# Mutating a helical minibinder against RNA pyrophosphohydrolase

The target was RNA pyrophosphohydrolase, a bacterial enzyme that primes transcripts for decay by trimming phosphates from their 5′ ends.

Target sequence: MIDDDGYRPNVGIVICNRQGEVLWARRYGQHSWQFPQGGINPGETPEQAMYRELFEEVGLNKKDVRILASTRNWLRYKLPKRLVRWDTKPVCIGQKQRWFLLQLMCNEADINMQRSSTPEFDGWRWVSYWYPVRQVVSFKRDVYRRVMKEFAPTVMPVQEAAPPRVPPAYRRKRG

The site combined a helical surface, where Trp130 and Val133 lay among the basic Arg134, Arg141, Arg145 and Lys149, with a proline-rich loop that included Ala161 through Arg165.

The starting binder had 72 residues: SYFKSDEEEFRYILSLVKKYARKYGIAGYFDEDQLGAYADYFQFGFLAEEPEEYDRLVDAYFSRLAERYRRQ

Here is the predicted structure of the unmutated complex.
Amino acid sequence: MIDDDGYRPNVGIVICNRQGEVLWARRYGQHSWQFPQGGINPGETPEQAMYRELFEEVGLNKKDVRILASTRNWLRYKLPKRLVRWDTKPVCIGQKQRWFLLQLMCNEADINMQRSSTPEFDGWRWVSYWYPVRQVVSFKRDVYRRVMKEFAPTVMPVQEAAPPRVPPAYRRKRG
Amino acid sequence: SYFKSDEEEFRYILSLVKKYARKYGIAGYFDEDQLGAYADYFQFGFLAEEPEEYDRLVDAYFSRLAERYRRQ
């Protein structure tokens, strides 16, 4: 339901792996990429909506993830004027979002974006933690920056602890 | 502002990351994607605004990072 200020309630999902990378998904039939997200249905809590969207869009069940964090407050973005449907009432001017940071607890081969008959995504990959802030469509960028900043203390120790790769030619020169 | 775009800012910070990874002798540990990840980190994880702030931050960060690798 659109609220009195014109915002539709929504959840967003950041899934991280043990290397501190995050799941980045390509919208079906498009060149645009985003985190999984979806609307909160009447009577759902944000967490219930998150698990429903997780299954519908990513093909993962509750047991396949661990909640590491969630945002404390609604984070809002406005739609570009060209995307607002002024002929509908109430008018939706944007979305307000609650975000969840999930750790993947299953094999990544279990990710299945084709489980729904109307899939939202047609591909995905792991990307570095901050990469999505640079790549997301501009009207979502402020929300993404705030989300990633809020979750960073939980994820960044893992990413900084990752061992460096040693090129094969380099390791033989120790004296 | 000091940068025309986020992409120009990213490229500048990436050049600093490469510079200081070489200065501290650890450039060989990173591929291009990992160097880009550091540049993204400095661009979005800090409140720096000026090229000189980035230079100081990246310099200090890679100095400490090199010490951690020596201790292993």

Its first helix paired Asp6 with target Arg141 and set Phe10 against Arg134. Its second gathered Asp40, Tyr41 and Phe44 around target Trp130, and its third laid Tyr69 on target Pro164. Every structure and every effect on binding described here came from computation, not experiment. Each mutant was built from and compared with the parent sequence, meaning the best design up to that point.

## Tyr29→Thr/Tyr41→Trp

Binder loop residue Tyr29 grazed target Arg165 and Val166, while Tyr41 rested on Trp130 and Met156. Relative to the parent sequence, the mutant was predicted to bind worse. It could not be placed reliably on the target, so crowding by the larger indole was only a possibility.

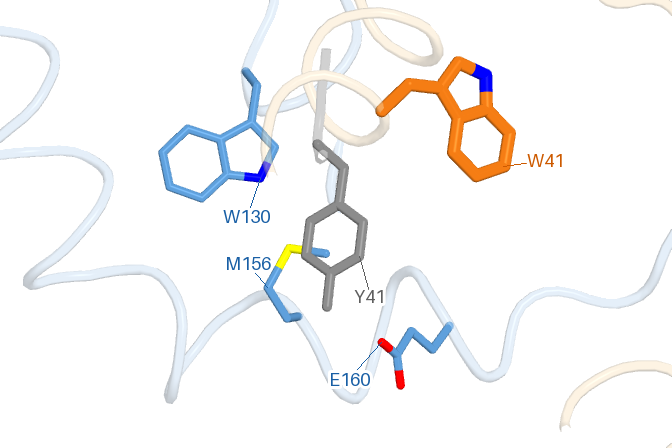
Tyr41→Trp overlaid on the parent pose, with the old side chain gray, the new one orange, and target Trp130, Met156 and Glu160 blue. Throughout, dashed lines are the polar contacts of just the one model drawn; the text goes by what most predictions agree on, which may be fewer bonds.

## Ala37→Leu/Tyr61→Leu

Ala37 in the binder's second helix brushed target Ser128, and Tyr61 in the third brushed Glu160. This mutant was expected to bind less avidly than the parent sequence. No dependable complex emerged. Leucine may have been too large at position 37, or a poor substitute for the ring at 61.

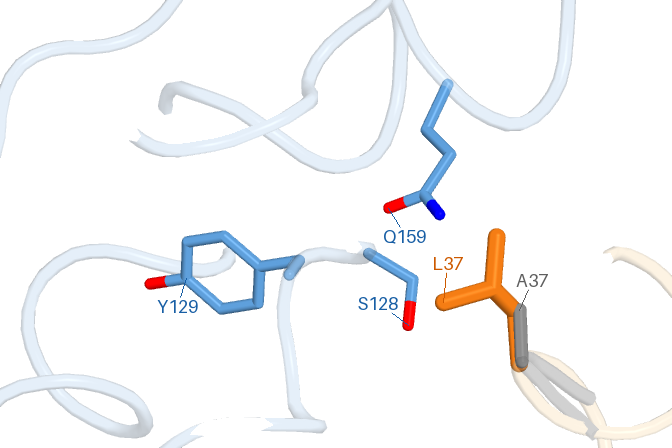
Ala37→Leu overlaid on the parent pose, near target Ser128, Tyr129 and Gln159.

## Tyr29→Phe/Phe44→Arg

Binder Tyr29 skimmed target Arg165 and Val166, whereas Phe44 nestled among Trp130, Val133, Arg134 and Arg145. With both mutations in place, the binder was predicted to underperform the parent sequence. Its pose was uncertain, but a positive charge plausibly suited this arginine-flanked hydrophobic patch poorly.

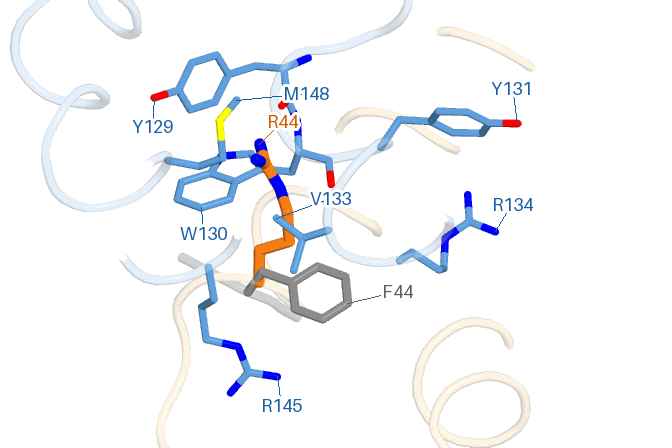
Phe44→Arg overlaid on the parent pose, among target Trp130, Val133, Arg134 and Arg145.

## Tyr29→Arg/Asp40→Arg

Binder Tyr29 lay at the edge of target Arg165 and Val166, and Asp40 leaned on Trp130 while forming a salt bridge with Arg134. The two arginines made predicted binding weaker. No clear binding mode remained, though either could have been repelled by the target's own arginines.

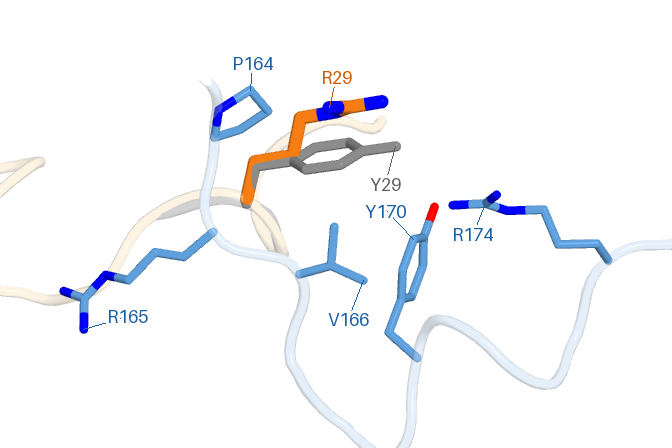
Tyr29→Arg overlaid on the parent pose, near target Pro164, Arg165 and Val166.

## Ala37→His/Gly45→Val

These small residues of the binder's second helix lightly touched target Ser128 and Trp130, respectively. Compared with the parent sequence, the mutant was computed to bind worse. Its placement was unresolved. Added bulk at either position may have held the helix away from the target.

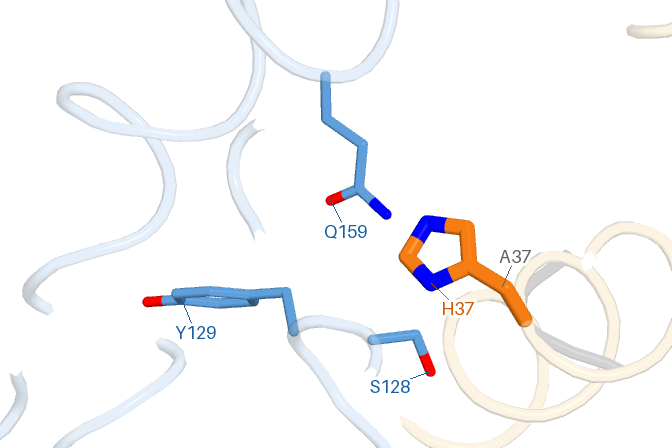
Ala37→His overlaid on the parent pose, beside target Ser128, Tyr129 and Gln159.

## Tyr38→Phe/Arg64→Ala

Neither Tyr38 in the binder's second helix nor Arg64 in its third had a consistent target partner. The mutant was expected to bind about as well as the parent sequence, which was retained. Phe38 just reached target Pro163 and Ala64 made no lasting contact, suggesting that the lost hydroxyl and charge mattered little.

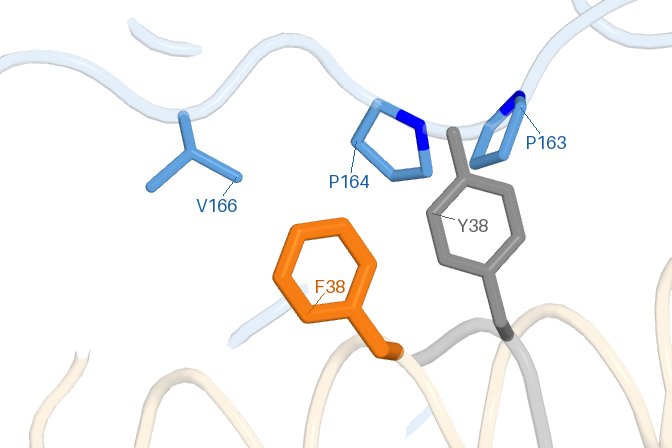
Tyr38→Phe with target Pro163, Pro164 and Val166.

## Phe10→Asp/Tyr29→Phe

Binder Phe10 lay against target Arg134, and Tyr29 grazed Arg165 and Val166. Carrying these mutations, the binder was predicted to fall short of the parent sequence. It had no reliable pose. Although aspartate can pair with arginine, it lacks the flat face that a ring offers a guanidinium group, and that loss may have counted.

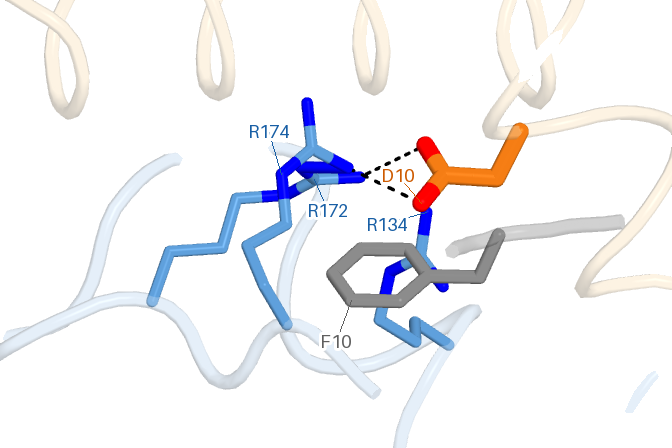
Phe10→Asp with target Arg134, Arg172 and Arg174.

## Tyr29→His/Phe44→Trp

Binder Tyr29 made its glancing contact with target Arg165 and Val166, while Phe44 sat against Trp130, Val133, Arg134 and Arg145. The pair weakened computed binding and left the docking ambiguous. Tryptophan kept position 44 aromatic but perhaps exceeded the space available.

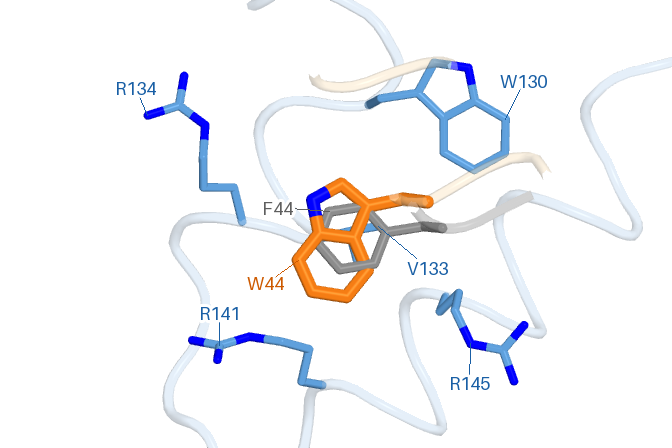
Phe44→Trp with target Trp130, Val133, Arg134, Arg141 and Arg145.

## Tyr29→Gln/Asp40→Asn

Binder Tyr29 bordered target Arg165 and Val166, and Asp40 met Trp130 and paired with Arg134. Relative to the parent sequence, predicted binding was worse. The new contacts could not be established. Asparagine resembles aspartate in shape but is neutral, so a lost salt bridge was a plausible cause, although Gln29 could have contributed.

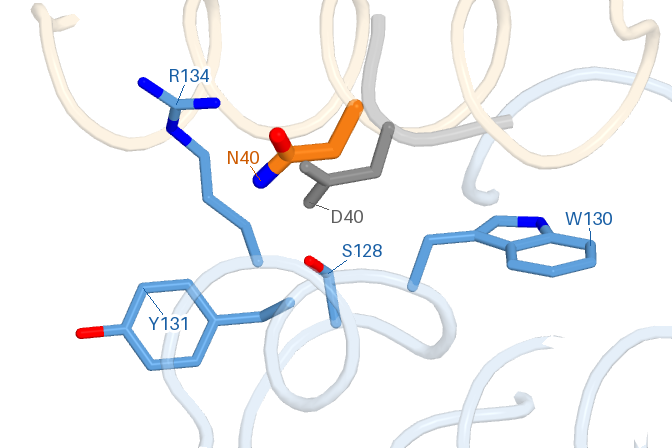
Asp40→Asn with target Ser128, Trp130, Tyr131 and Arg134.

## Tyr41→Ile/Leu47→Phe

Binder Tyr41 pressed on target Trp130 and Met156, and loop residue Leu47 skimmed Lys149. The mutant was expected to hold the target less tightly than the parent sequence did. No trustworthy pose was found. A β-branched isoleucine may have lacked the reach and flat surface of tyrosine.

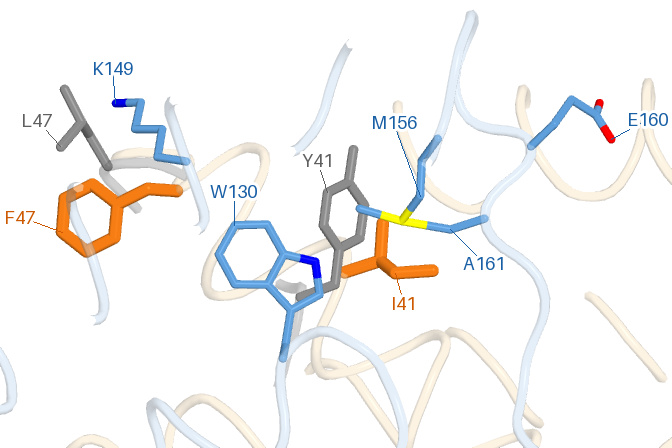
Tyr41→Ile/Leu47→Phe with target Trp130, Lys149 and Met156.

## Asp33→Glu/Phe46→Thr

Binder Asp33, in the second helix, and Phe46, in the following loop, both lacked persistent target contacts. With these mutations in place, the binder was predicted to outbind the parent sequence by a wide margin, and it became the new parent.

Glu33 formed a salt bridge with target Arg125, while Thr46 still had no regular partner. Glutamate's extra methylene probably brought the carboxylate within reach. Replacing the hydrophobic loop residue could also have helped indirectly, and the two effects were not separated.

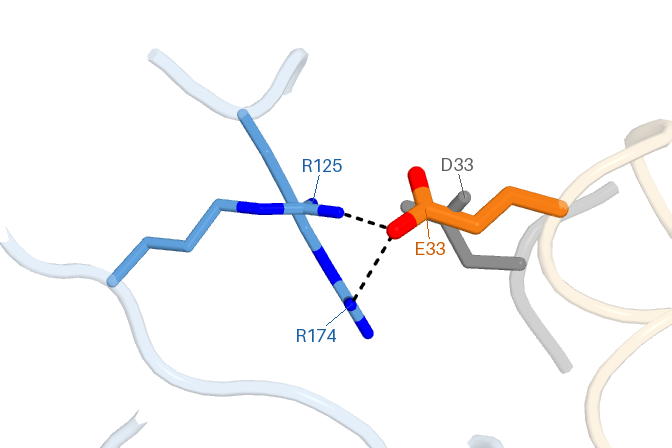
Asp33→Glu with target Arg125 and Arg174.

## Phe10→Trp/Tyr38→Met

In the new parent sequence, Phe10 rested on target Arg134 and Tyr38 brushed Pro163. The mutations made modelled binding weaker. Trp10 still lay on target Arg134, Met38 settled on Pro164, and the binder shifted, bringing its Tyr61 onto target Ala162. These added contacts did not explain the decline.

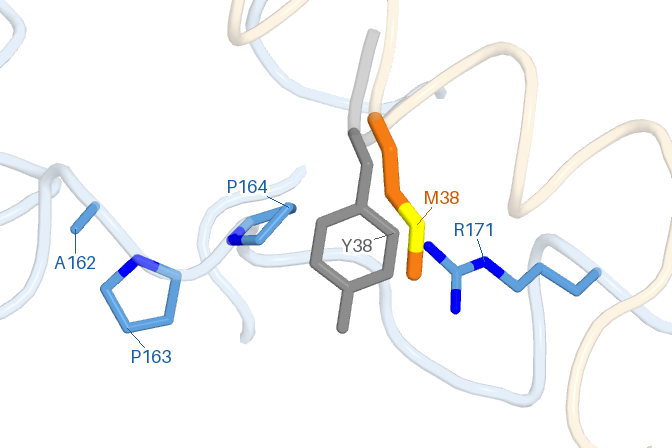
Tyr38→Met with target Ala162, Pro163, Pro164 and Arg171.

## Asp6→Tyr/Gly36→Glu

Binder Asp6, salt-bridged in the starting design, only grazed target Arg141 and Arg145 in this parent. Gly36, in the second helix, had no stable contact. Relative to the parent sequence, the mutant was predicted to bind better, and both mutations were carried forward.

Tyr6 lay against target Arg141, and Glu36 lightly touched Arg134. The ring may have offered arginine more than a loosely engaged carboxylate had. Glutamate also favors helices more than glycine does and complements a basic surface, so either mutation could have helped.

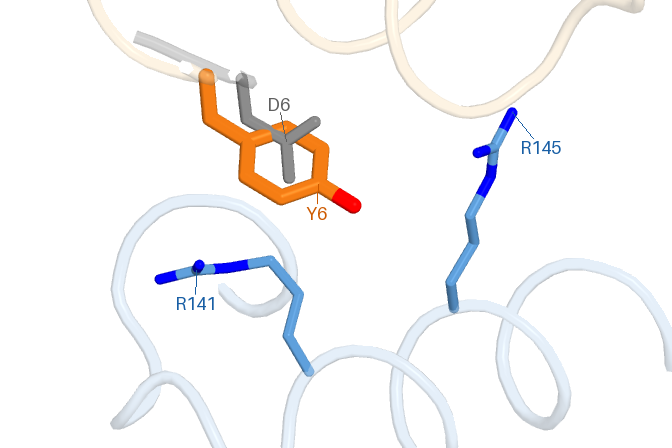
Asp6→Tyr with target Arg141 and Arg145.

## Tyr29→Ile/Gly45→Phe

Binder Tyr29 now skimmed target Pro164 and Arg165, and Gly45 just met Trp130. The mutant was expected to bind far less avidly than the parent sequence. Ile29 lost its hold on the target, Phe45 pressed on target Trp130 and Ala161, and the binder moved, setting its Tyr41 against target Ala161, Ala162 and Pro163. The new ring may have wedged the helix out of a better position.

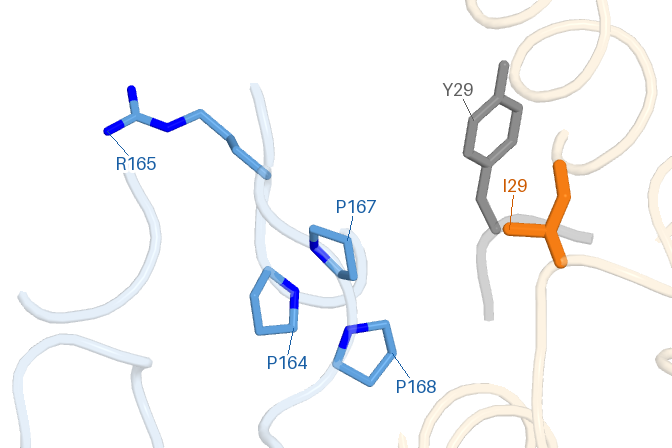
Tyr29→Ile with target Pro164, Arg165, Pro167 and Pro168.

## Phe10→Asn/Tyr69→Arg

Binder Phe10 and Tyr69 rested on target Arg134 and Pro164, respectively. With both rings replaced, the binder was predicted to underperform the parent sequence. Asn10 still met target Arg134, but Arg69 found no steady partner, and a shifted pose put binder Tyr61 on target Pro163. Aromatic rings fit well against proline, so losing that pairing may have contributed.

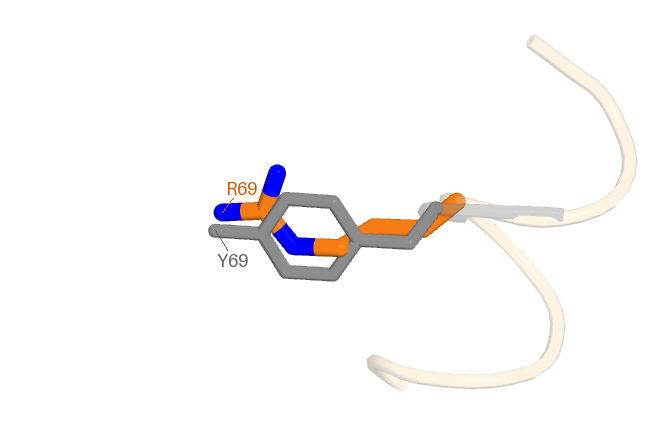
Tyr69→Arg with the parent binder overlaid on the new pose and no target residue near enough to draw.

## Phe30→Tyr/Gln43→Tyr

Binder loop residue Phe30 had no regular target contact, and Gln43 in the second helix brushed target Arg145. The two tyrosines made predicted binding much weaker. The complex could not be modelled with confidence, and the sparse original contacts did not account for so large a loss.

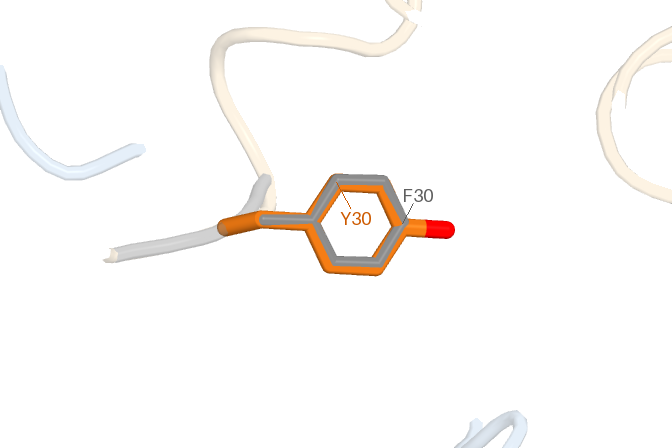
Phe30→Tyr overlaid on the parent pose, with no target residue close enough to show.

## Phe44→Ile/Gln72→Glu

Binder Phe44 sat against target Trp130, Val133 and Arg134 and made a backbone hydrogen bond to Arg145. The terminal Gln72 had no lasting target contact. Against the parent sequence, the mutant was computed to bind far worse. No reliable pose survived. Loss of the central ring seemed the likelier cause, though it was not tested alone.

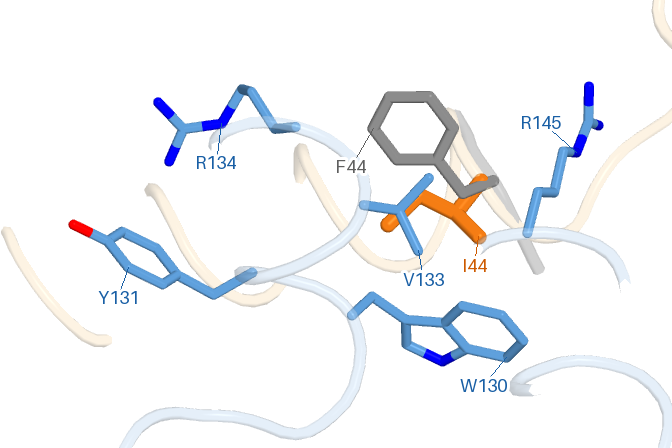
Phe44→Ile overlaid on the parent pose, among target Trp130, Val133, Arg134 and Arg145.

## Asp6→Tyr/Asp33→Glu/Gly36→Glu/Phe46→Thr

The best design overall combined these four mutations. It was predicted to bind far better than the starting binder, through a confidently modelled interface.

Final sequence: SYFKSYEEEFRYILSLVKKYARKYGIAGYFDEEQLEAYADYFQFGTLAEEPEEYDRLVDAYFSRLAERYRRQ

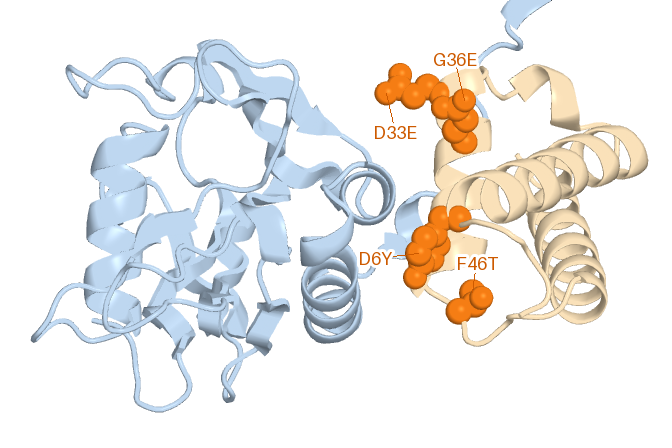
The final complex, with the target pale blue, the binder pale orange and the side chains that differ from the start as orange spheres.

## What the target wanted from a binder

The predictions favored a second helix carrying an acid at position 40 for target Arg134, tyrosine at 41 for Trp130, and phenylalanine at 44 for the patch of Trp130, Val133 and Arg134. Aromatic residues surrounded this core: binder Tyr6 and Phe10 lay on target Arg141 and Arg134, binder Tyr38 and Tyr61 on target Ala161, and binder Tyr69 on target Pro164. Phenylalanine was tolerated at 38. Glutamates at binder positions 33 and 36 plausibly suited the basic surface, although they arrived together with Thr46 and Tyr6, respectively.

The predictions disfavored mutants that added arginine, removed the charge of binder Asp40, enlarged Ala37 or Gly45, or replaced Phe10, Tyr41 or Phe44, even with tryptophan. Every mutant altering binder Tyr29 also fared worse, but each carried a second interface mutation, so its own role stayed open. Overall, the models preferred an acidic, aromatic binding face with small residues kept at positions 37 and 45.